The target is 3-dehydroquinate dehydratase from Desulfatiglans.

Target sequence: MCRYIAQEEPEVIGVPITARGTDEAVAKMQKASSEADLLEIRLDGMEQIDMERLLAAAPLPVIATYRSRRQGGLGTLDNRARSEVLITAAEAGASYIDVEYSLPLEIREELFDRCRPGRIILSHHHPNGTPEPAELSRRLRNMADSGADVVKIVTRANRPEDNLTVLGLIPRARDLGVDIIAFCMGPIGRLSRIACVPMGGFLTFAAFEKGEESADGQMTVAEMKAFQETLALCE

Starting minibinder: RKDFEEFLELLSEEDREEFREIMAEFGGDEDFDEEEEEEDVFTEEFRELFSGFPPKNRLLLAMIYLLFFHLGLFGDDEDEAV

This is the structural model for those sequences.
């Protein structure tokens, strides 16, 4: 029984790439390509970006992400400047653009318009905790109504129950007809990172190797696969 | 705490039997068995959230939660610097 459930869908794993410059990012993308289904390029930590070269060298579909400090990243650019970075990534061939829901509506609409027909991941992070289920459900509905291709909602788990609160968004997103990424940061949140895709989430994130984590509680690809294999053995 | 290799080796046939018993609890069987083991896992909030999932998801979640509790993976490990 467990084996059939765990094996119906292959796990879709995005591997985040963090680097200070284009050369380092290209090298990491090449190393990660054997273990990843998608690559996320974290632009918020890069000092200089040769976007055309970066995207041309990518061996897999790319998620271009500029994570602001408020949402748990390193980004310090103002709203207009970071939107121009994201538009440049879309023009250079990124398959997905991560757009933070906290951006002003006018800027989000410009990104949706200028990045199409590319795919939009609309994201929101709660880096310090997990809101009540009703608040998260309302946020999911509002984000789904914006026209994004994928909704991404990430919180921090401070209790094991927080995993259930966030994973509960997955069946609700299905009822709304939108793809979702939903899990928790932190060591307590590791359960939701494992469960996200098997429960119908669009993807989960894992580091290529120890030391390459882009967010607290992130596991390696090898660790994620080991848990899935363990679950498949349960009977 | 042991490394991951030792964690994977903890999945013996005894562990599978334990999982089956706990799976019966999550499947909506009689609650009298839960009184002895409910202290931290089966809060009212947990049960309410859990019951809202489709049956396949409940089974999957039960297995993962039990694995995490059995292996002590909800314990405080120091976070890696990020």
């Amino acid at each position: 029984m467990c084996r059939y459930i765990a094996q119906e869908e292959p796990e879709v794993i995005g591997v985040p790439i963090t680097a200070r410059g284009t050369d380092e990012a290209v090298a990491k993308m090449q190393k990660a390509s054997s273990e990843a289904d998608l690559l996320e390029i974290r632009l918020d930590g890069m000092e200089q970006i040769d976007m055309e070269r970066l995207l041309a060298a990518a061996p897999l579909p790319v998620i271009a992400t500029y994570r602001s400090r408020r949402q748990g990243g390193l980004g310090t650019l103002d709203n207009r400047a970071r939107s121009e970075v994201l538009i440049t990534a879309a023009e250079a061939g990124a398959s997905y653009i991560d757009v933070e829901y906290s951006l002003p509506l006018e800027i989000r609409e410009e990104l949706f318009d200028r990045c199409r027909p590319g795919r939009i991941i609309l994201s929101h992070h709660h880096p310090n905790g997990t809101p009540e289920p009703a608040e998260l459900s309302r946020r999911l509905r509002n984000m789904a109504d914006s026209g994004a291709d994928v909704v991404k909602i990430v919180t921090r788990a401070n209790r094991p129950e927080d995993n259930l609160t966030v994973l509960g968004l997955i069946p609700r997103a299905r009822d709304l007809g939108v793809d979702i990424i939903a899990f928790c940061m932190g060591p307590i949140g590791r359960l939701s990172r494992i469960a996200c895709v098997p429960m119908g989430g669009f993807l989960t994130f894992a580091a290529f190797e120890k030391g390459e984590e882009s967010a607290d509680g992130q596991m390696t690809v090898a660790e994620m696969k080991a848990f899935q294999e363990t679950l498949a053995l349960c009977e | 705490r042991k490394d991951f290799e030792e964690f994977l080796e903890l999945l013996s046939e005894e562990d599978r039997e334990e999982f089956r018993e706990i799976m019966a609890e999550f499947g909506g069987d009689e609650d009298f068995d839960e009184e002895e083991e409910e202290e931290d896992v089966f809060t009212e909030e947990f049960r309410e959230l859990f019951s809202g999932f489709p049956p396949k998801n409940r089974l999957l979640l039960a297995m993962i939660y039990l694995l995490f509790f059995h292996l002590g993976l909800f314990g405080d490990d120091e976070d890696e610097a990020v």

All structures and binding outcomes here come from computed predictions, not measurements.

## Isoleucine 64 to arginine

The starting design is the first template. Its Ile64, in helix 4, rests against target Leu191, Ala195 and Leu231. Replacing it with arginine is predicted to be very harmful to binding. The variant cannot be placed reliably on the target, probably because this nonpolar patch cannot accommodate a buried charge. The template is unchanged.

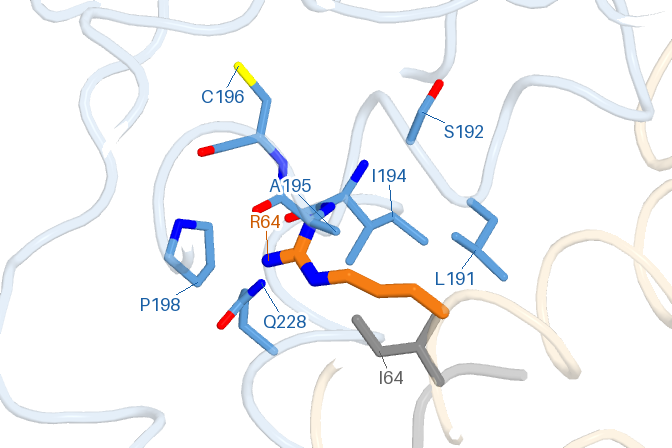
Isoleucine 64 to arginine, overlaid on the template's pose, with the old side chain gray, the new one orange and target residues, including Leu191, Ala195 and Pro198, blue. Throughout, dashed lines are the polar contacts of just the one model drawn; the text goes by what most predictions agree on, which may be fewer bonds.

## Phenylalanine 19 to tyrosine

Binder Phe19, in helix 2, has no stable contact with the target. With tyrosine here, predicted binding remains comparable. Tyr19 also stays off the target, which may explain the result, although binder Asp77 now meets target Pro187. The replacement is dropped.

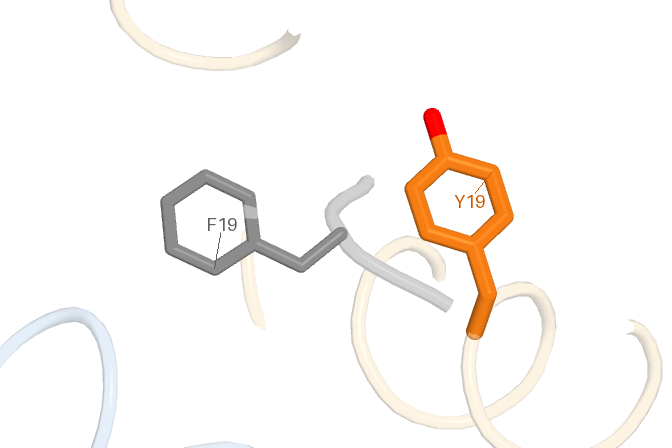
Phenylalanine 19 to tyrosine, overlaid in the variant's pose, with no target residue nearby.

## Phenylalanine 53 to methionine

From a binder loop, Phe53 covers target Leu164, Leu167, Gly168 and Met199. The methionine variant's engagement is expected to hold steady. Met53 loses Met199 but keeps the others, so a flexible nonpolar side chain seems an adequate substitute for the ring. The template keeps Phe53.

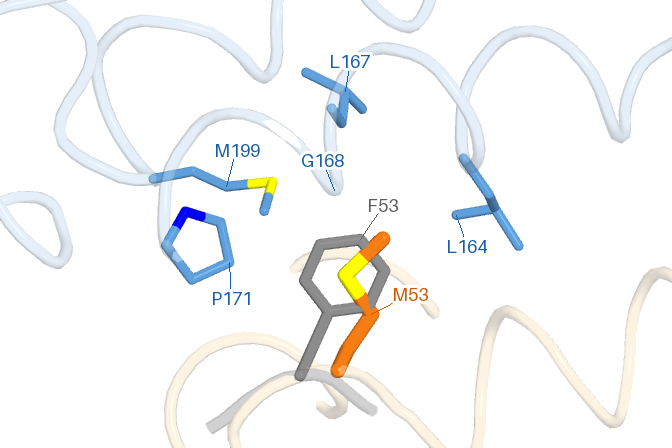
Phenylalanine 53 to methionine beside target Leu164, Leu167, Gly168 and Met199.

## Asparagine 57 to aspartate

Binder Asn57, in helix 4, lies against target Met199. Aspartate here is predicted to be highly beneficial to binding, and the variant becomes the template.

Asp57 still touches Met199. Elsewhere, binder Val41 gains target Pro160 and binder Phe74 loses target Ile188, changes that hardly explain so large a gain. Aspartate is about the size of asparagine but negative, so attraction to the nearby target Arg174 is a plausible cause.

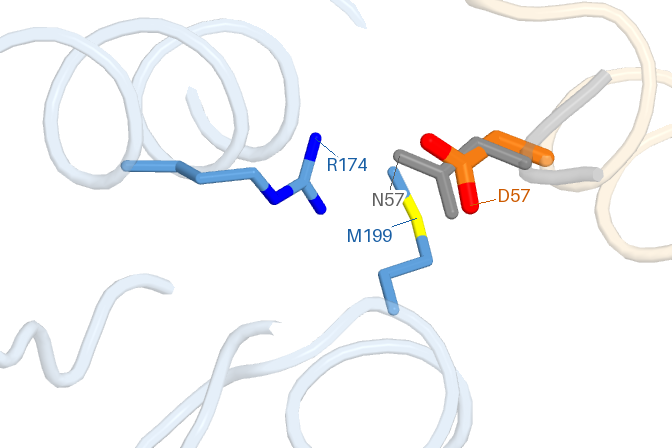
Asparagine 57 to aspartate near target Arg174 and Met199.

## Phenylalanine 68 to alanine

Binder Phe68, in helix 4, contacts target Arg190, Leu191, Ile194 and Phe227. After it is trimmed to alanine, modelled binding improves, and the replacement is carried forward.

Ala68 touches only Phe227, and the binder repositions. Its Glu45 and Leu49 gain target Glu161 and its Phe46 gains Pro160, while its Val41, Asp57 and Leu60 lose target Pro160, Met199 and Pro198, respectively. Despite its contacts, the bulky ring may have prevented a better overall fit.

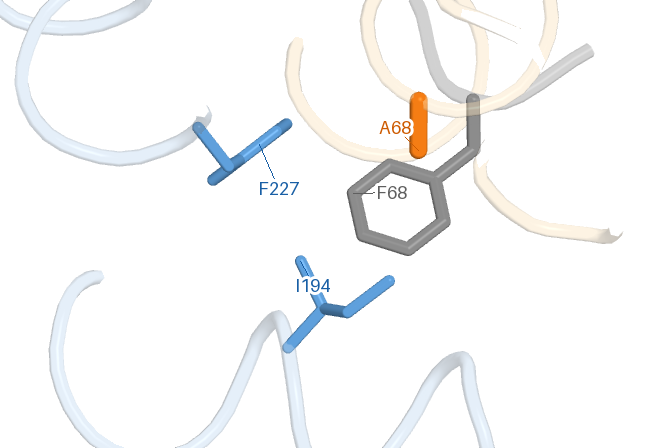
Phenylalanine 68 to alanine, overlaid in the variant's pose, near target Ile194 and Phe227.

## Threonine 43 to lysine

Thr43, in a binder loop, forms a hydrogen bond with target Glu161. The lysine variant's engagement is predicted to fade. Lys43 only grazes Glu161, and new packing by binder Leu61 and Phe74 does not compensate. A short, well-placed hydroxyl probably serves better here than a charge on a long, mobile chain. Thr43 stays.

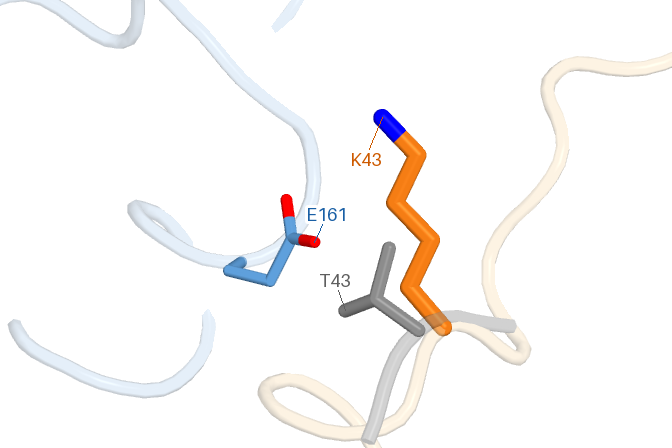
Threonine 43 to lysine beside target Glu161.

## Positions 26, 61 and 64

This variant combines phenylalanine 26 to tyrosine, leucine 61 to methionine and isoleucine 64 to valine. Binder Phe26, in helix 2, touches target Cys234. In helix 4, Leu61 meets target Leu191 and Met199, and Ile64 meets Ala195, Pro198, Phe227 and Leu231. The combination is computed to be very harmful to binding and is discarded.

Tyr26 moves to target Thr230, Met61 contacts Leu164, Leu167 and Met199, and Val64 contacts Leu191, Ile194 and Ala195. Binder Leu73 loses a backbone hydrogen bond to target Arg190. The smaller valine may underfill its patch, but no replacement can be blamed individually.

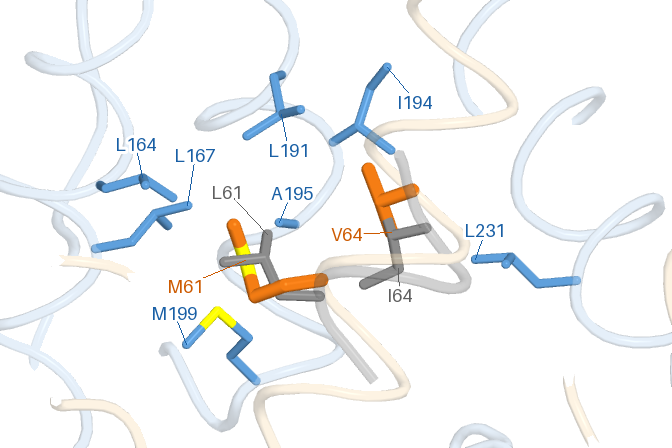
Isoleucine 64 to valine and leucine 61 to methionine among target Leu164, Leu191, Ala195 and Met199.

## Aspartate 79 to leucine

Asp79, in the binder's C-terminal loop, makes no lasting target contact. With leucine, predicted binding remains comparable. Leu79 finds no partner either, so its chemistry probably matters little to the interface. The template is retained.

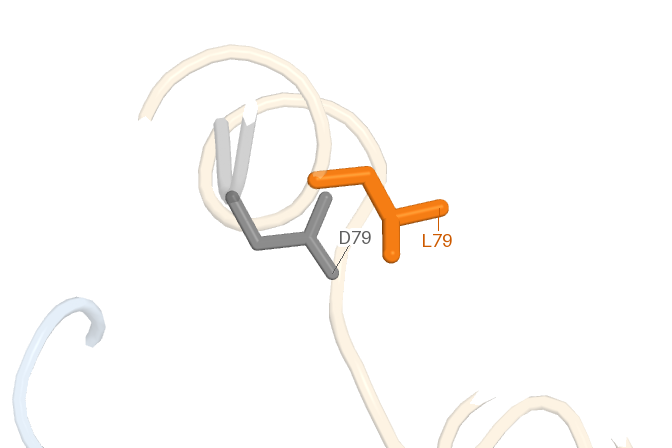
Aspartate 79 to leucine, with no target residue close enough to show.

## Positions 22, 40 and 60

The replacements are isoleucine 22 to phenylalanine, aspartate 40 to leucine and leucine 60 to lysine. Binder Ile22, in helix 2, touches target Cys2 and Cys234, loop residue Asp40 has no stable partner, and Leu60, in helix 4, touches target Met199. Engagement is predicted to intensify, and this variant becomes the template.

Phe22 keeps both cysteines and Leu40 remains free. Lys60 keeps Met199, adding a hydrogen bond to the target's Pro198 backbone and a salt bridge to its Glu235. The pose shifts, bringing binder Asp57 and Ile64 onto Met199 and taking binder Phe46 off target Pro160 and Glu161. Lysine may suit this site because its carbon chain packs while its amine reaches polar partners, though its contribution is not isolated.

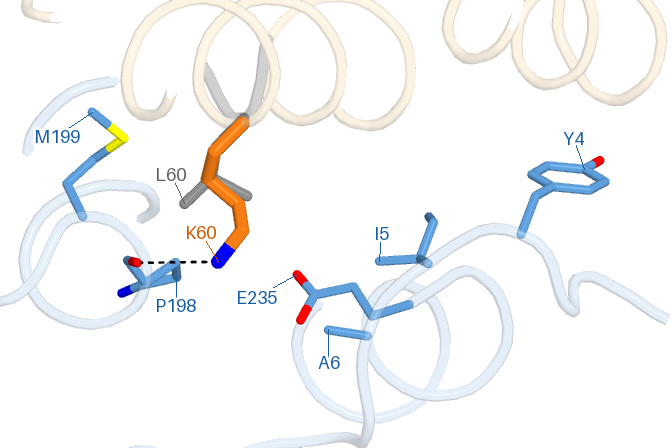
Leucine 60 to lysine near target Pro198, Met199 and Glu235.

## Leucine 67 to tyrosine

Binder Leu67, in helix 4, sits against target Phe227, Thr230 and Leu231. Tyrosine is predicted to be harmful to binding and is not kept. Tyr67 retains these neighbours and adds a hydrogen bond to Thr230, but the binder shifts and its Lys60 loses the salt bridge to target Glu235. The larger ring may disturb the fit when the surrounding binder residues are unchanged.

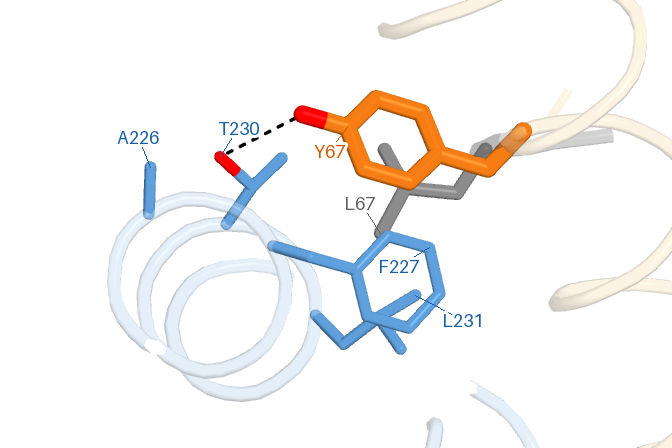
Leucine 67 to tyrosine against target Phe227, Thr230 and Leu231.

## Valine 82 to tyrosine

Val82, the binder's C-terminal residue, has no persistent target contact. With tyrosine, computed binding remains comparable, and the template stands. Tyr82 is likewise unengaged. The pose shifts and binder Lys60 parts from target Glu235, suggesting that this salt bridge is dispensable.

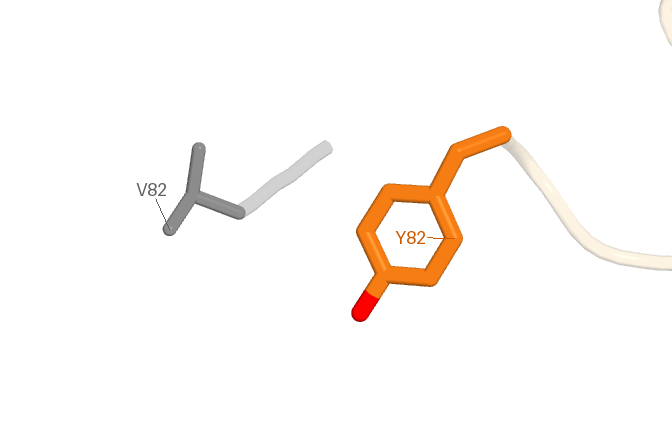
Valine 82 to tyrosine, overlaid in the variant's pose, with no target residue in range.

## Leucine 73 to methionine

Leu73, in a binder loop, contacts target Ile194 and Phe227. The methionine variant's engagement is expected to remain steady. Met73 keeps both and also reaches target Met219, so either nonpolar chain appears to cover the patch adequately. Leu73 stays.

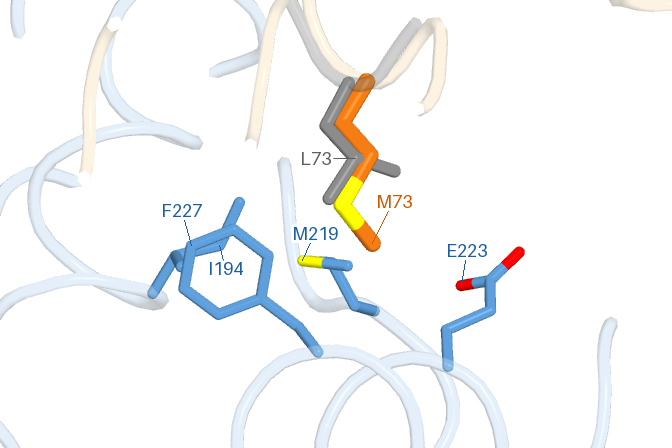
Leucine 73 to methionine near target Ile194, Met219 and Phe227.

## Aspartate 79 to leucine, revisited

In the current template, binder Asp79 still lacks a stable partner. Leucine is again predicted to be inconsequential for binding and is dropped. The pose shifts, but Leu79 only brushes target Pro160, probably burying too little surface to matter.

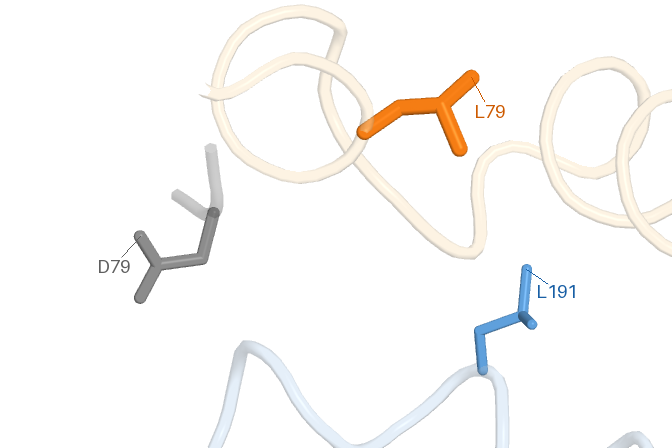
Aspartate 79 to leucine, overlaid in the variant's pose, with target Leu191.

## Glutamate 18 to valine

Binder Glu18, in helix 2, leans on target Tyr4. After replacement with valine, modelled binding is much the same. Val18 holds no steady contact, suggesting that the Tyr4 interaction contributes little. The template keeps Glu18.

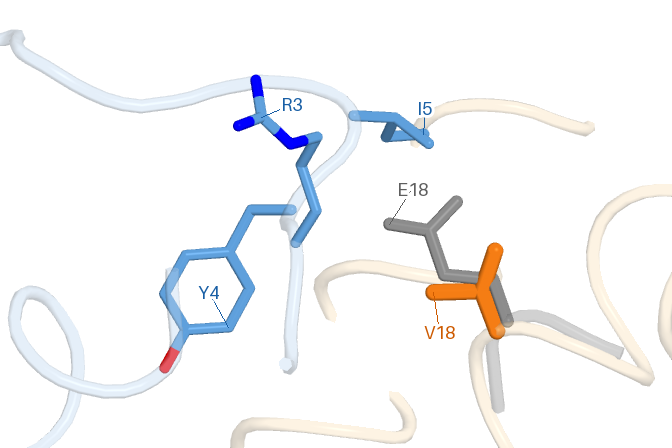
Glutamate 18 to valine near target Arg3, Tyr4 and Ile5.

## Positions 63, 64 and 67

Helix 4 takes methionine 63 to lysine, isoleucine 64 to phenylalanine and leucine 67 to tyrosine. Binder Met63 has no stable partner, Ile64 touches target Ala195, Pro198, Met199, Phe227 and Leu231, and Leu67 touches target Phe227, Thr230 and Leu231. Engagement is predicted to hold steady, leaving the template in place.

In a shifted pose, Lys63 skims target Leu231 and Glu235, Phe64 trades Met199 for target Leu191 and Ile194, and Tyr67 keeps leucine's neighbours. Binder Thr43 loses its hydrogen bond and Lys60 its salt bridge. Since Tyr67 alone is unfavorable, the other replacements may offset it, perhaps through broader packing by Phe64.

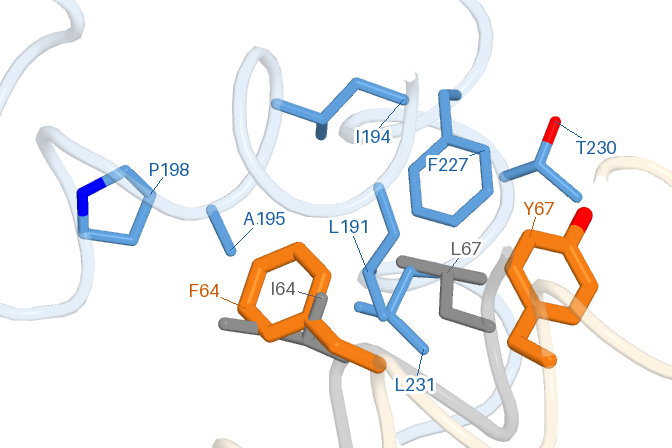
Isoleucine 64 to phenylalanine and leucine 67 to tyrosine among target Leu191, Ile194, Phe227 and Leu231.

## Positions 56, 78 and 82

This variant joins lysine 56 to glutamate, glutamate 78 to tyrosine and valine 82 to tyrosine. Binder Lys56, in helix 4, lies near the similarly charged target Arg174, while Glu78 and Val82 in the tail have no steady contacts. The set is predicted to be inconsequential for binding and is not adopted.

Glu56 finds no stable partner. Both tyrosines reach target Pro160, and Tyr82 forms a hydrogen bond with Glu161. As the pose shifts, binder Lys60 loses target Glu235 and binder Ile64 loses Met199, so gains and losses may cancel.

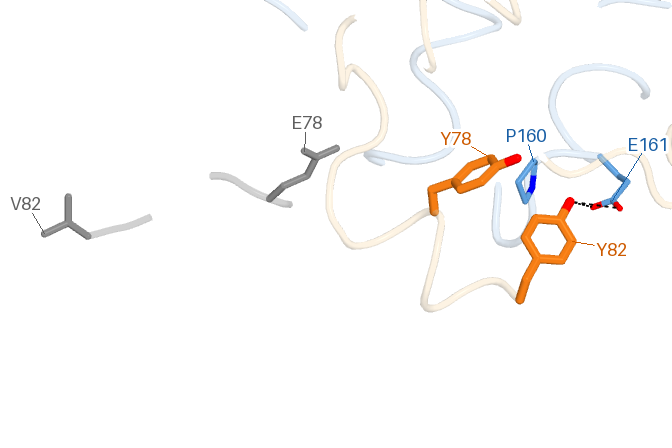
Valine 82 to tyrosine and glutamate 78 to tyrosine, overlaid in the variant's pose, beside target Pro160 and Glu161.

## What the predictions favor

The best design is the template formed by the replacements at 22, 40 and 60. It carries Phe22, Leu40, Asp57, Lys60 and Ala68, has a confidently modelled interface, and is predicted to bind far better than the start.

Final sequence: RKDFEEFLELLSEEDREEFREFMAEFGGDEDFDEEEEEELVFTEEFRELFSGFPPKDRLKLAMIYLLAFHLGLFGDDEDEAV

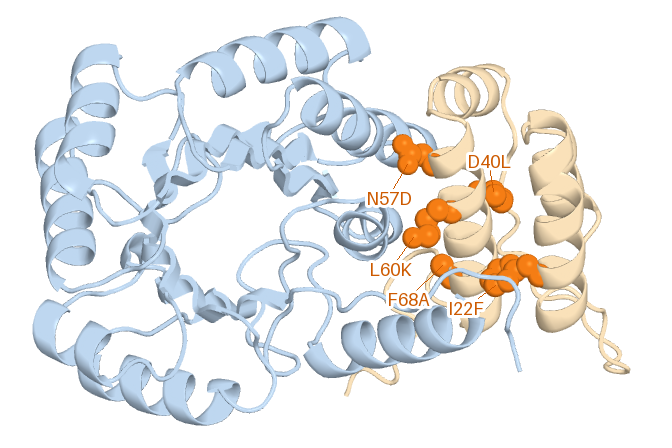
The final complex, with the target pale blue, the binder pale orange and side chains that differ from the start as orange spheres.

The predictions favor a nonpolar face on helix 4, with binder Leu61, Ile64, Tyr65 and Leu67 covering target Leu164, Leu191, Ala195, Met199, Phe227 and Leu231. Binder positions 53 and 73 extend this surface, and both tolerate methionine. At 68, a small alanine is preferred to phenylalanine.

Around this core, they favor well-placed polar groups. Binder Asp57 gives the largest predicted gain and forms a salt bridge with target Arg174 in the final model, while binder Thr43 hydrogen-bonds to target Glu161. Binder Lys60 reaches the target's Pro198 backbone, though its benefit is seen only together with Phe22 and Leu40.

Replacements at binder positions 18 and 19 or in the tail make little predicted difference. Those to avoid are arginine at 64, lysine at 43, tyrosine at 67 on its own, and the combination of Tyr26, Met61 and Val64.